Variants of an antibody Fv against a bacterial molybdopterin synthase sulfur carrier subunit

Target sequence: MKVKVKFFAILRERAGTGEITKEIRKGSTVAELWEALQRDYSKLAPVDMRLLYAVNQVYVKADYVLKERDEVVFVPPVSGGS

Starting Fv sequence: VH: QVQLQESGPGLVKPSETLSLTCTVSGFSITGYRWHWVRQAPGKGLEWLGVILVGEPPEYNTPFTSRLTISVDTSKNQFSLKLSSVTAADTAVYYCARMSIYPLDHWGQGTLVTVSS VL: EIVLTQSPDFQSVTPKEKVTITCRASQSVSDALHWYQQKPDQSPKLLIKHASTLESGIPSRFSGSGSGTDFTLTINSLEAEDAATYYCQQYFKSPTTFGQGTKLEIK

The predicted pose of the binder on its target:
Amino acid sequence: MKVKVKFFAILRERAGTGEITKEIRKGSTVAELWEALQRDYSKLAPVDMRLLYAVNQVYVKADYVLKERDEVVFVPPVSGGS
Amino acid sequence: QVQLQESGPGLVKPSETLSLTCTVSGFSITGYRWHWVRQAPGKGLEWLGVILVGEPPEYNTPFTSRLTISVDTSKNQFSLKLSSVTAADTAVYYCARMSIYPLDHWGQGTLVTVSS
Amino acid sequence: EIVLTQSPDFQSVTPKEKVTITCRASQSVSDALHWYQQKPDQSPKLLIKHASTLESGIPSRFSGSGSGTDFTLTINSLEAEDAATYYCQQYFKSPTTFGQGTKLEIK
């Protein structure tokens, strides 16, 4: 199945593009998609910041099961200090 | 249509706690980041903090010791408490929604005056 | 923290003119720069997201450009209703910060 991934800010710079279409196994979660993208884009692999997941403009948990044509965004938190 | 409305006392005495509630209608409070921003009379916008349901709130550095942001999912509301207020905390307080990076919906704002 | 400096602080403008407002960041914010309009006694309203993307329902006379540290908001044919204060905001790095504002008044 296919999903759209949009990259903003630092993630756009590290991916070298603002948008891709990614083919993934049916039943994949948003966290599994992120892991696959880290393998495709070596500059995403060393991300040590906590990420939030958004699907179709709404924040979701890491275990959200993706659907055909979902639009996925990975978001660093606003605050840099914990 | 998403609407945000701030409510709370318009007058607070120095050293007391400023308490505001933002009521969200037209959308569930779950799945969005909810911000508080204030604006002192004649001044610019100052970010206070943000909350996402299921995550700890985050606060702007000057406010970390005085500010509490919380959410009540059963009432579709989120709230601000700012302790030990002074006249410098007199401002219009806005609640705002963030879906991705921008603040795309804002409340009307409520003026809070800190005065004896 | 990333400081955003707007120019000018204030501008008296004539309807139908082209107006340009700038926002300079103290370090790169990539395209994570957003523009808001605040009319007198109103809440802010999102105009431009991600430096150059027009928010839905915003008139096409508004446009944004720039990347990195230097950003511009342009109003191509000013209307009287555009008299307002304009703020830039960065969301590249915490804490999120706003520019000091640019006030436009009609001559």

The site on the sulfur carrier subunit combines a largely nonpolar surface (F8, A9, I10, L52, Y59, V73, V75 and V78) with the charged residues R12, E13 and R50. In the starting design, the heavy chain covers target R50, L52 and Y59 and reaches F8, V73 and V75 through CDR-H3. The light chain lies against the target segment from F8 to E13, and both chains meet target V78 and S79.

Residues are numbered sequentially along each chain, not by an antibody convention. Each variant is ranked against its parent, the best design up to that point. All structures and binding effects are computational predictions, not experimental measurements.

1. When introduced into the starting Fv, light-chain S30F and D31F are predicted to impair binding severely. In the parent, these CDR-L1 residues make polar contacts: S30 hydrogen-bonds to target E13, while D31 bonds to the backbone of target A9 and forms a salt bridge with R12. The variant cannot be placed reliably on the target. Paired phenylalanines probably suit this charged patch poorly, although their effects cannot be separated.

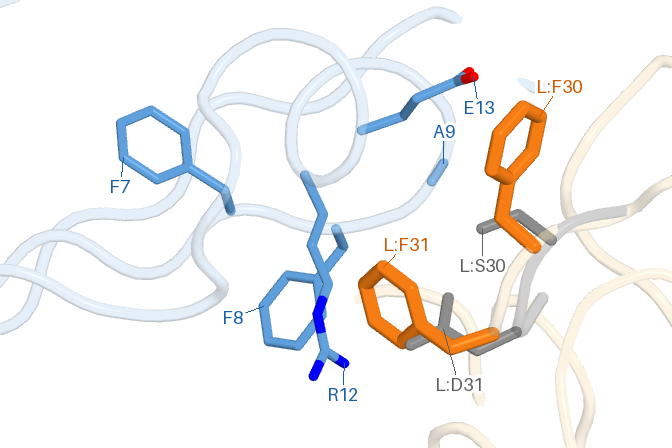
Light-chain S30F and D31F near target A9, R12 and E13, with old side chains in gray, new ones in orange and target residues in blue. The close-ups each come from a single predicted structure, whose polar contacts are dashed; the text follows the consensus of the predictions, so the two can differ.

2. Grafting heavy-chain Y101F onto the parent leaves its predicted grip on the target essentially unchanged. Either ring at this CDR-H3 position rests against target F8 and V75, which suggests that the hydroxyl adds little on this nonpolar surface. The tyrosine is retained.

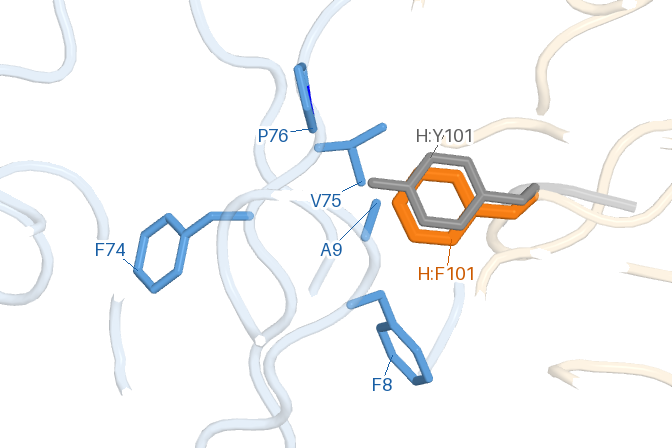
Heavy-chain Y101F beside target F8, A9 and V75.

3. Consider heavy-chain L52Y with S99D. Relative to the parent, predicted affinity is sharply lowered. Heavy-chain L52, in CDR-H2, originally lies against target L52 and Y59, while S99, in CDR-H3, only grazes target Q57 and Y59. No dependable binding arrangement emerges for the variant. Crowding by the tyrosine and partial burial of the aspartate's charge are both possible causes.

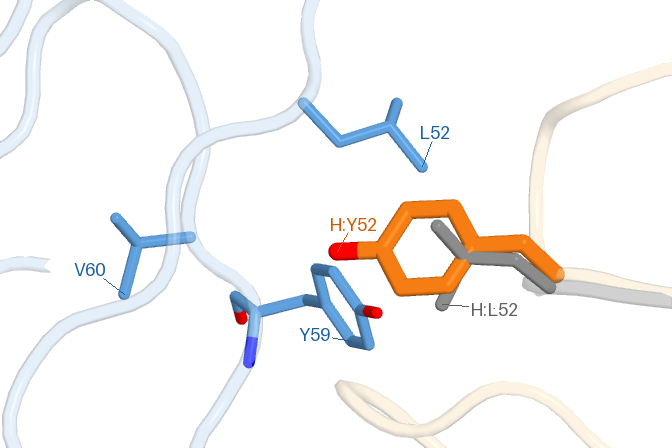
Heavy-chain L52Y, overlaid on the parent's pose, with target L52, Y59 and V60.

4. When introduced together, heavy-chain Y101Q and light-chain D31E have no appreciable effect on predicted binding. The glutamine keeps contact with target F8 but not V75. The longer glutamate preserves the salt bridge to target R12 and packs against that residue, but gives up the bond to the A9 backbone. The mutations may each be tolerated or may offset one another, and neither is carried forward.

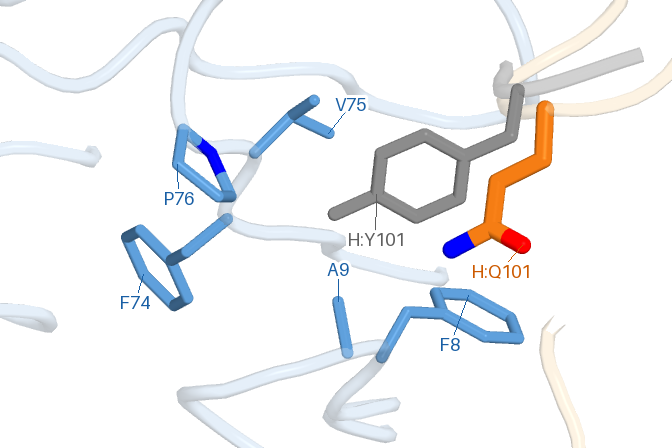
Heavy-chain Y101Q with target F8, V75 and P76.

5. Grafting heavy-chain Y32H and R33I onto the parent improves its modelled grip. In CDR-H1, histidine at position 32 stays on the fringe of target Q57, V58 and Y59, as tyrosine does. Isoleucine at position 33 keeps the arginine's contact with target Y59 but loses target L52. The contacts do not explain the gain, and neither mutation is tested alone. This variant becomes the parent.

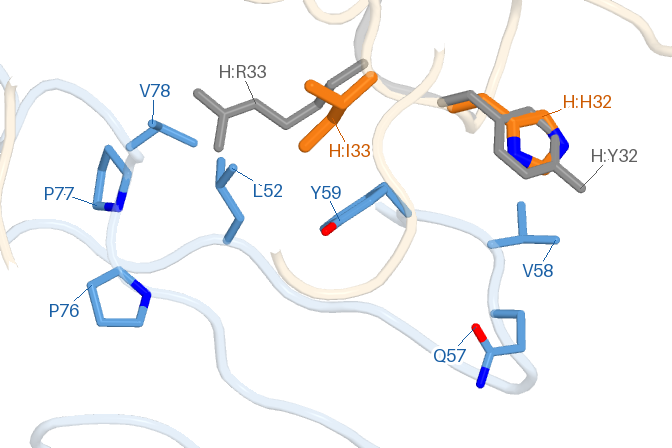
Heavy-chain Y32H and R33I near target L52, Q57, V58 and Y59.

6. Consider light-chain D31N. Relative to the new parent, computed affinity is raised. Asparagine still lies against target R12 but cannot form the salt bridge, and light-chain S30 loses its hydrogen bond to target E13. A neutral amide may be favored because it sheds water more easily than a carboxylate, or because it avoids repulsion from E13. The mutation is carried forward.

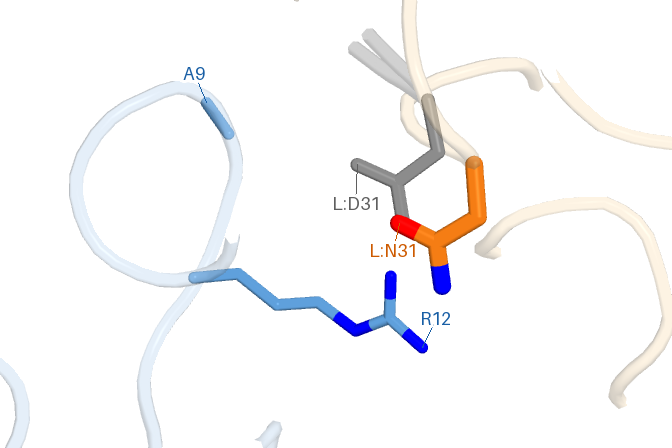
Light-chain D31N beside target A9 and R12.

7. When introduced into this parent, heavy-chain M98E and S99L are predicted to improve binding. In CDR-H3, position 98 makes only glancing contact with target Y59 before and after. Leucine at position 99, however, packs against target Q57, which serine scarcely reaches. The added packing is a plausible source of the gain, although the pair does not isolate it. Both mutations are kept.

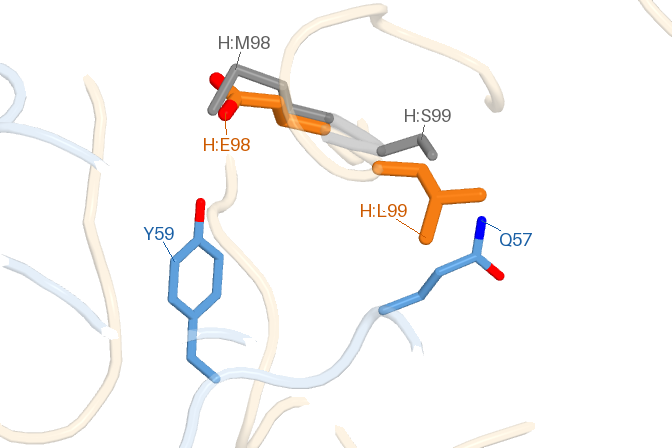
Heavy-chain M98E and S99L with target Q57 and Y59.

8. Grafting heavy-chain L52H onto the parent greatly loosens its predicted grip. Leucine sits against target L52 and Y59, whereas histidine only brushes the former. Heavy-chain E55 also stops packing against target L52, and heavy-chain I100 exchanges its packing against target Q57 and Y59 for a backbone hydrogen bond to Y59. A flat, polar ring apparently cannot replace leucine on this hydrophobic patch.

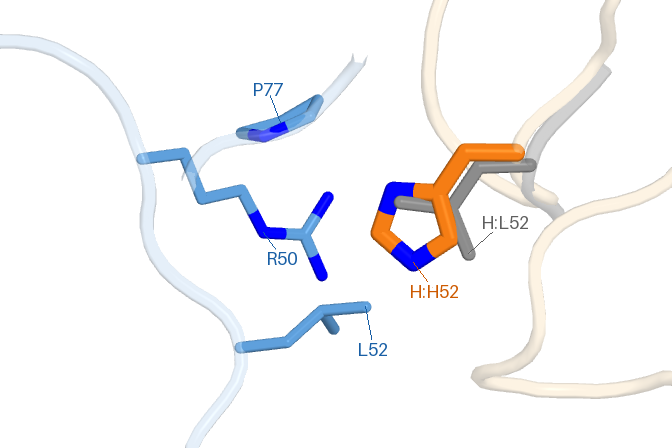
Heavy-chain L52H near target R50, L52 and P77, with the parent overlaid on the variant's pose.

9. Consider heavy-chain I33L. Expected affinity is neither clearly raised nor lowered. Both isomers contact target Y59 and V78, so the position of the side-chain branch seems unimportant here. The parent keeps isoleucine.

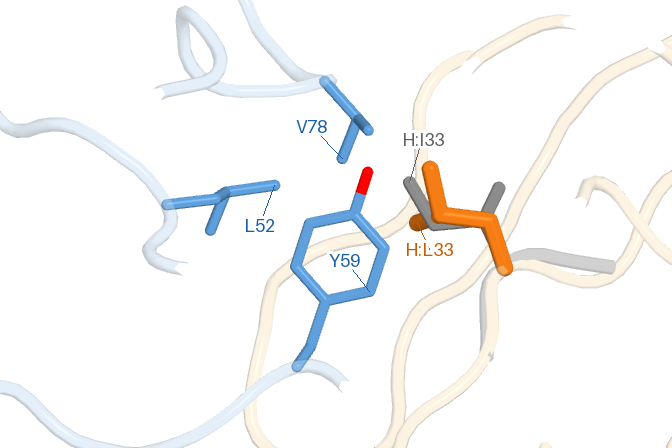
Heavy-chain I33L with target L52, Y59 and V78.

10. When introduced together, heavy-chain I33R and light-chain F92M improve predicted binding. Arginine, the starting residue at position 33, gives up isoleucine's contact with target V78 but both packs against and hydrogen-bonds to target Y59. Heavy-chain E98 now bonds to Y59 as well. In CDR-L3, methionine covers target A9, I10 and E13, as phenylalanine does. The gain could reflect the polar network around Y59, a better fit of the flexible methionine, or both. This variant becomes the parent.

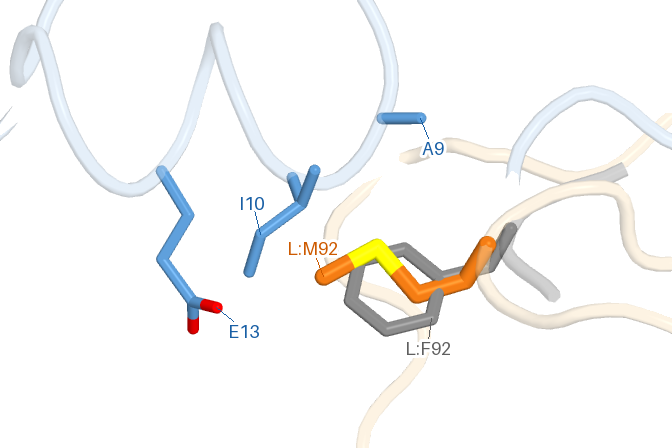
Light-chain F92M against target A9, I10 and E13.

11. Grafting heavy-chain G31V and H32Q onto the parent leaves its computed grip about the same. Valine preserves the glycine's backbone-to-backbone hydrogen bond with target Y59 and adds contact with V58. Glutamine bonds to the backbone of target Q57, which histidine only skims. These additions bring no evident net benefit, and the parent stands.

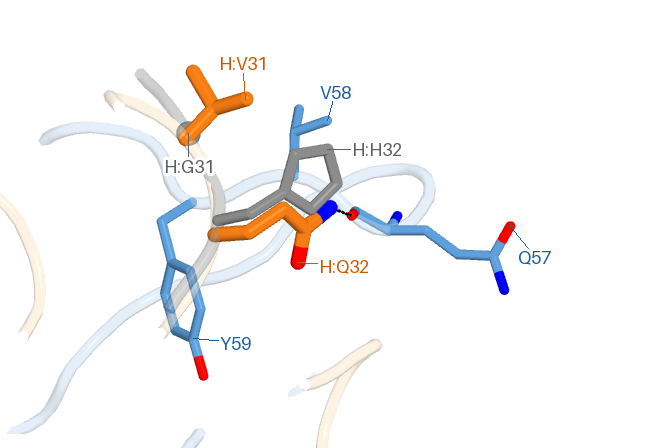
Heavy-chain G31V and H32Q along target Q57, V58 and Y59.

12. Consider heavy-chain I100Y with light-chain Y91T. Predicted affinity falls far below that of the parent. Isoleucine contacts target Q57, Y59 and V73. The tyrosine replacing it adds target F8, A54 and a bond to the Q57 backbone but leaves Y59, which also loses its hydrogen bond with heavy-chain R33. Light-chain position 91 trades packing against target A9 for a backbone bond with G80. The losses at Y59 or A9 may outweigh the new contacts.

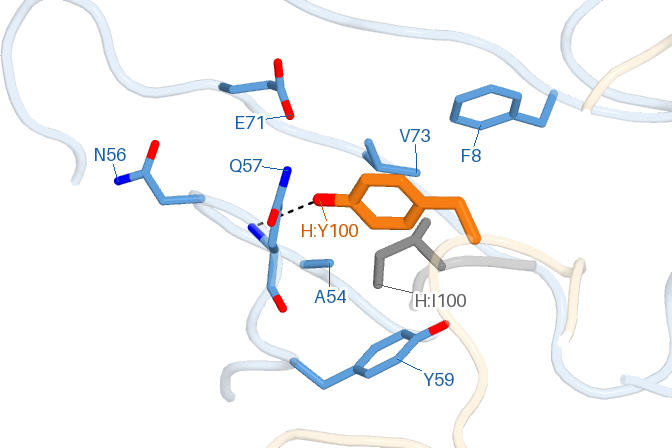
Heavy-chain I100Y among target F8, A54, Q57, Y59 and V73.

13. When introduced into the parent, light-chain N31Y and H50R strongly impair modelled binding. Position 31 still meets target R12, and position 50, in CDR-L2, still meets target F8, so the direct contacts explain little. Nearby, light-chain S30 loses a hydrogen bond to target R12, and light-chain Y91 loses its packing against target A9. Added bulk, or positive charge near R12, may disturb this region.

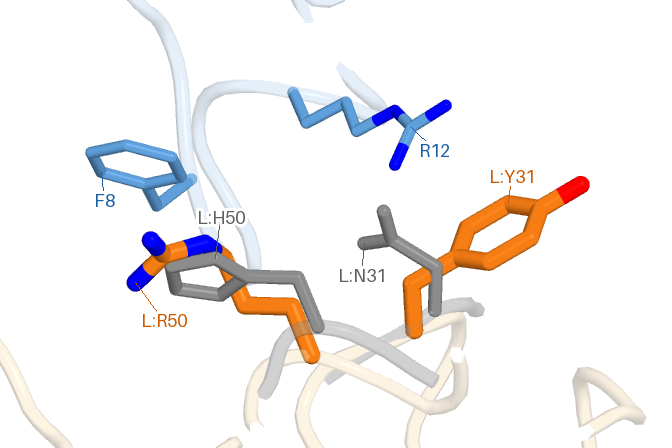
Light-chain N31Y and H50R beside target F8 and R12.

14. Grafting heavy-chain I100F and light-chain S94Q onto the parent loosens its predicted grip considerably. Like tyrosine at position 100, phenylalanine gains target F8 and A54 but leaves Y59, and the bond from heavy-chain R33 to Y59 again disappears. In CDR-L3, glutamine bonds to the backbone of target S79, whereas serine bonds to that of V78. The recurring pattern suggests that an aromatic ring fits position 100 poorly, although both variants carry a second mutation.

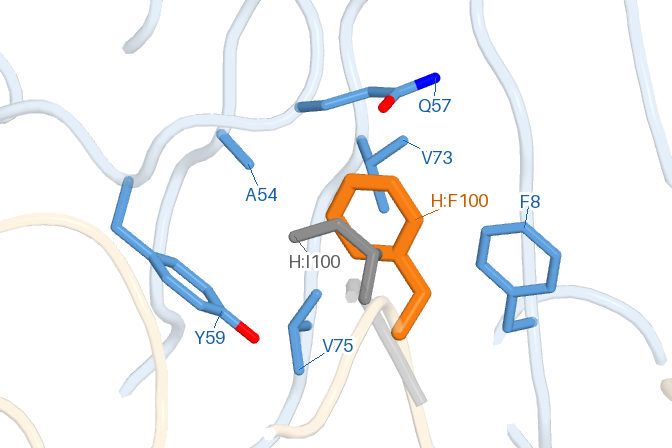
Heavy-chain I100F among target F8, A54, Q57, Y59 and V73.

15. Consider heavy-chain Y101V with light-chain S94T. Relative to the parent, computed affinity is greatly lowered. Valine makes no persistent contact with the target, leaving the tyrosine's packing against F8 and V75 unreplaced. Threonine keeps the serine's packing and backbone hydrogen bond at target V78. The short reach of valine is therefore the likelier cause, consistent with the tolerated phenylalanine and glutamine both still touching F8.

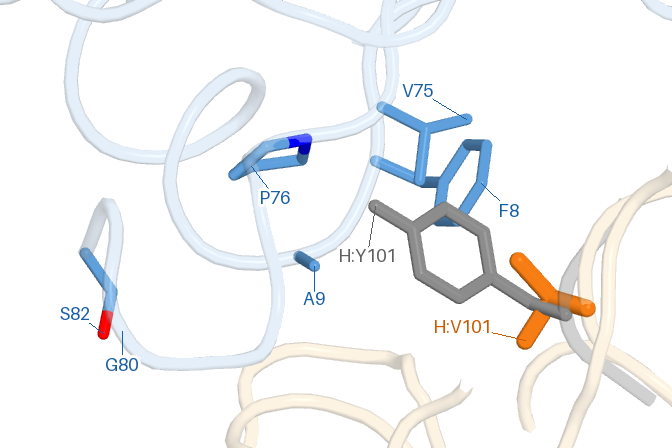
Heavy-chain Y101V with target F8, A9, V75 and P76.

16. When introduced together, heavy-chain L52V and light-chain M92I are predicted to impair binding severely. Valine keeps the leucine's contact with target L52 but loses Y59, and isoleucine keeps the methionine's contact with target A9 but loses I10 and E13. Target Y59 also loses its hydrogen bond with heavy-chain R33 and its packing with heavy-chain I100. Both β-branched replacements appear too short, and either could account for the decline.

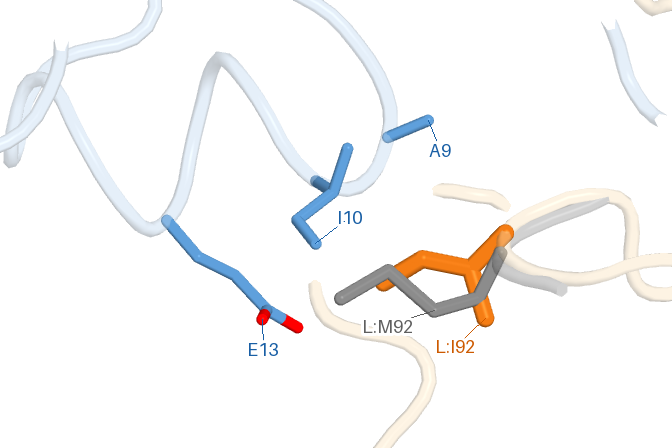
Light-chain M92I near target A9, I10 and E13.

Variant 10 is the best design of the series, with a confidently modelled interface and predicted binding far better than that of the starting Fv. It carries heavy-chain Y32H, M98E and S99L and light-chain D31N and F92M, with heavy-chain position 33 returned to arginine.

Final Fv sequence: VH: QVQLQESGPGLVKPSETLSLTCTVSGFSITGHRWHWVRQAPGKGLEWLGVILVGEPPEYNTPFTSRLTISVDTSKNQFSLKLSSVTAADTAVYYCARELIYPLDHWGQGTLVTVSS VL: EIVLTQSPDFQSVTPKEKVTITCRASQSVSNALHWYQQKPDQSPKLLIKHASTLESGIPSRFSGSGSGTDFTLTINSLEAEDAATYYCQQYMKSPTTFGQGTKLEIK

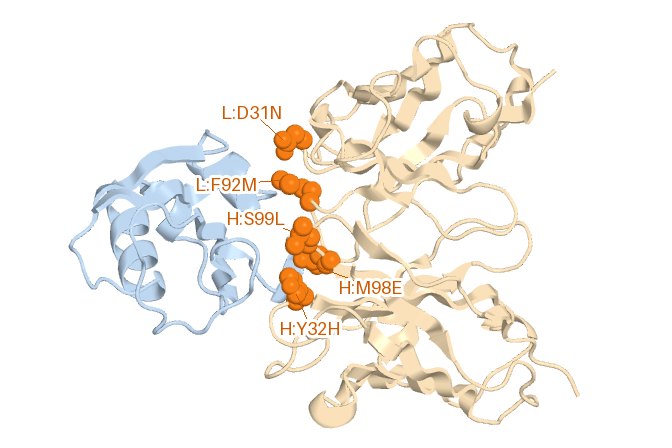
The final complex, with the target in pale blue, the Fv in pale orange and side chains that differ from the start as orange spheres.

On the heavy chain, the predictions favor surrounding target Y59 with aliphatic packing from L52 and I100 and hydrogen bonds from R33, E98 and the backbone of position 31. Leucine at heavy-chain position 52 has the most direct support, whereas positions 31 to 33 accept several side chains. The best design also places heavy-chain L99 against target Q57 and pairs heavy-chain E55 with target R50. Heavy-chain position 101 appears to need enough length to reach target F8, with tyrosine and phenylalanine serving about equally.

On the light chain, the predictions favor a neutral amide over aspartate at position 31, beside target R12. They also favor designs in which position 92 spans target A9, I10 and E13, H50 and Y91 cover target F8 and A9, and a small hydroxyl residue at position 94 bonds to the backbone of target V78.

The predictions disfavor histidine at heavy-chain position 52. On the less direct evidence of paired mutations, they also disfavor aromatic rings at heavy-chain positions 52 and 100 or light-chain positions 30 and 31, and short β-branched residues at heavy-chain positions 52 and 101 or light-chain position 92. Preserving the fit around target Y59 appears to matter more than adding contacts elsewhere.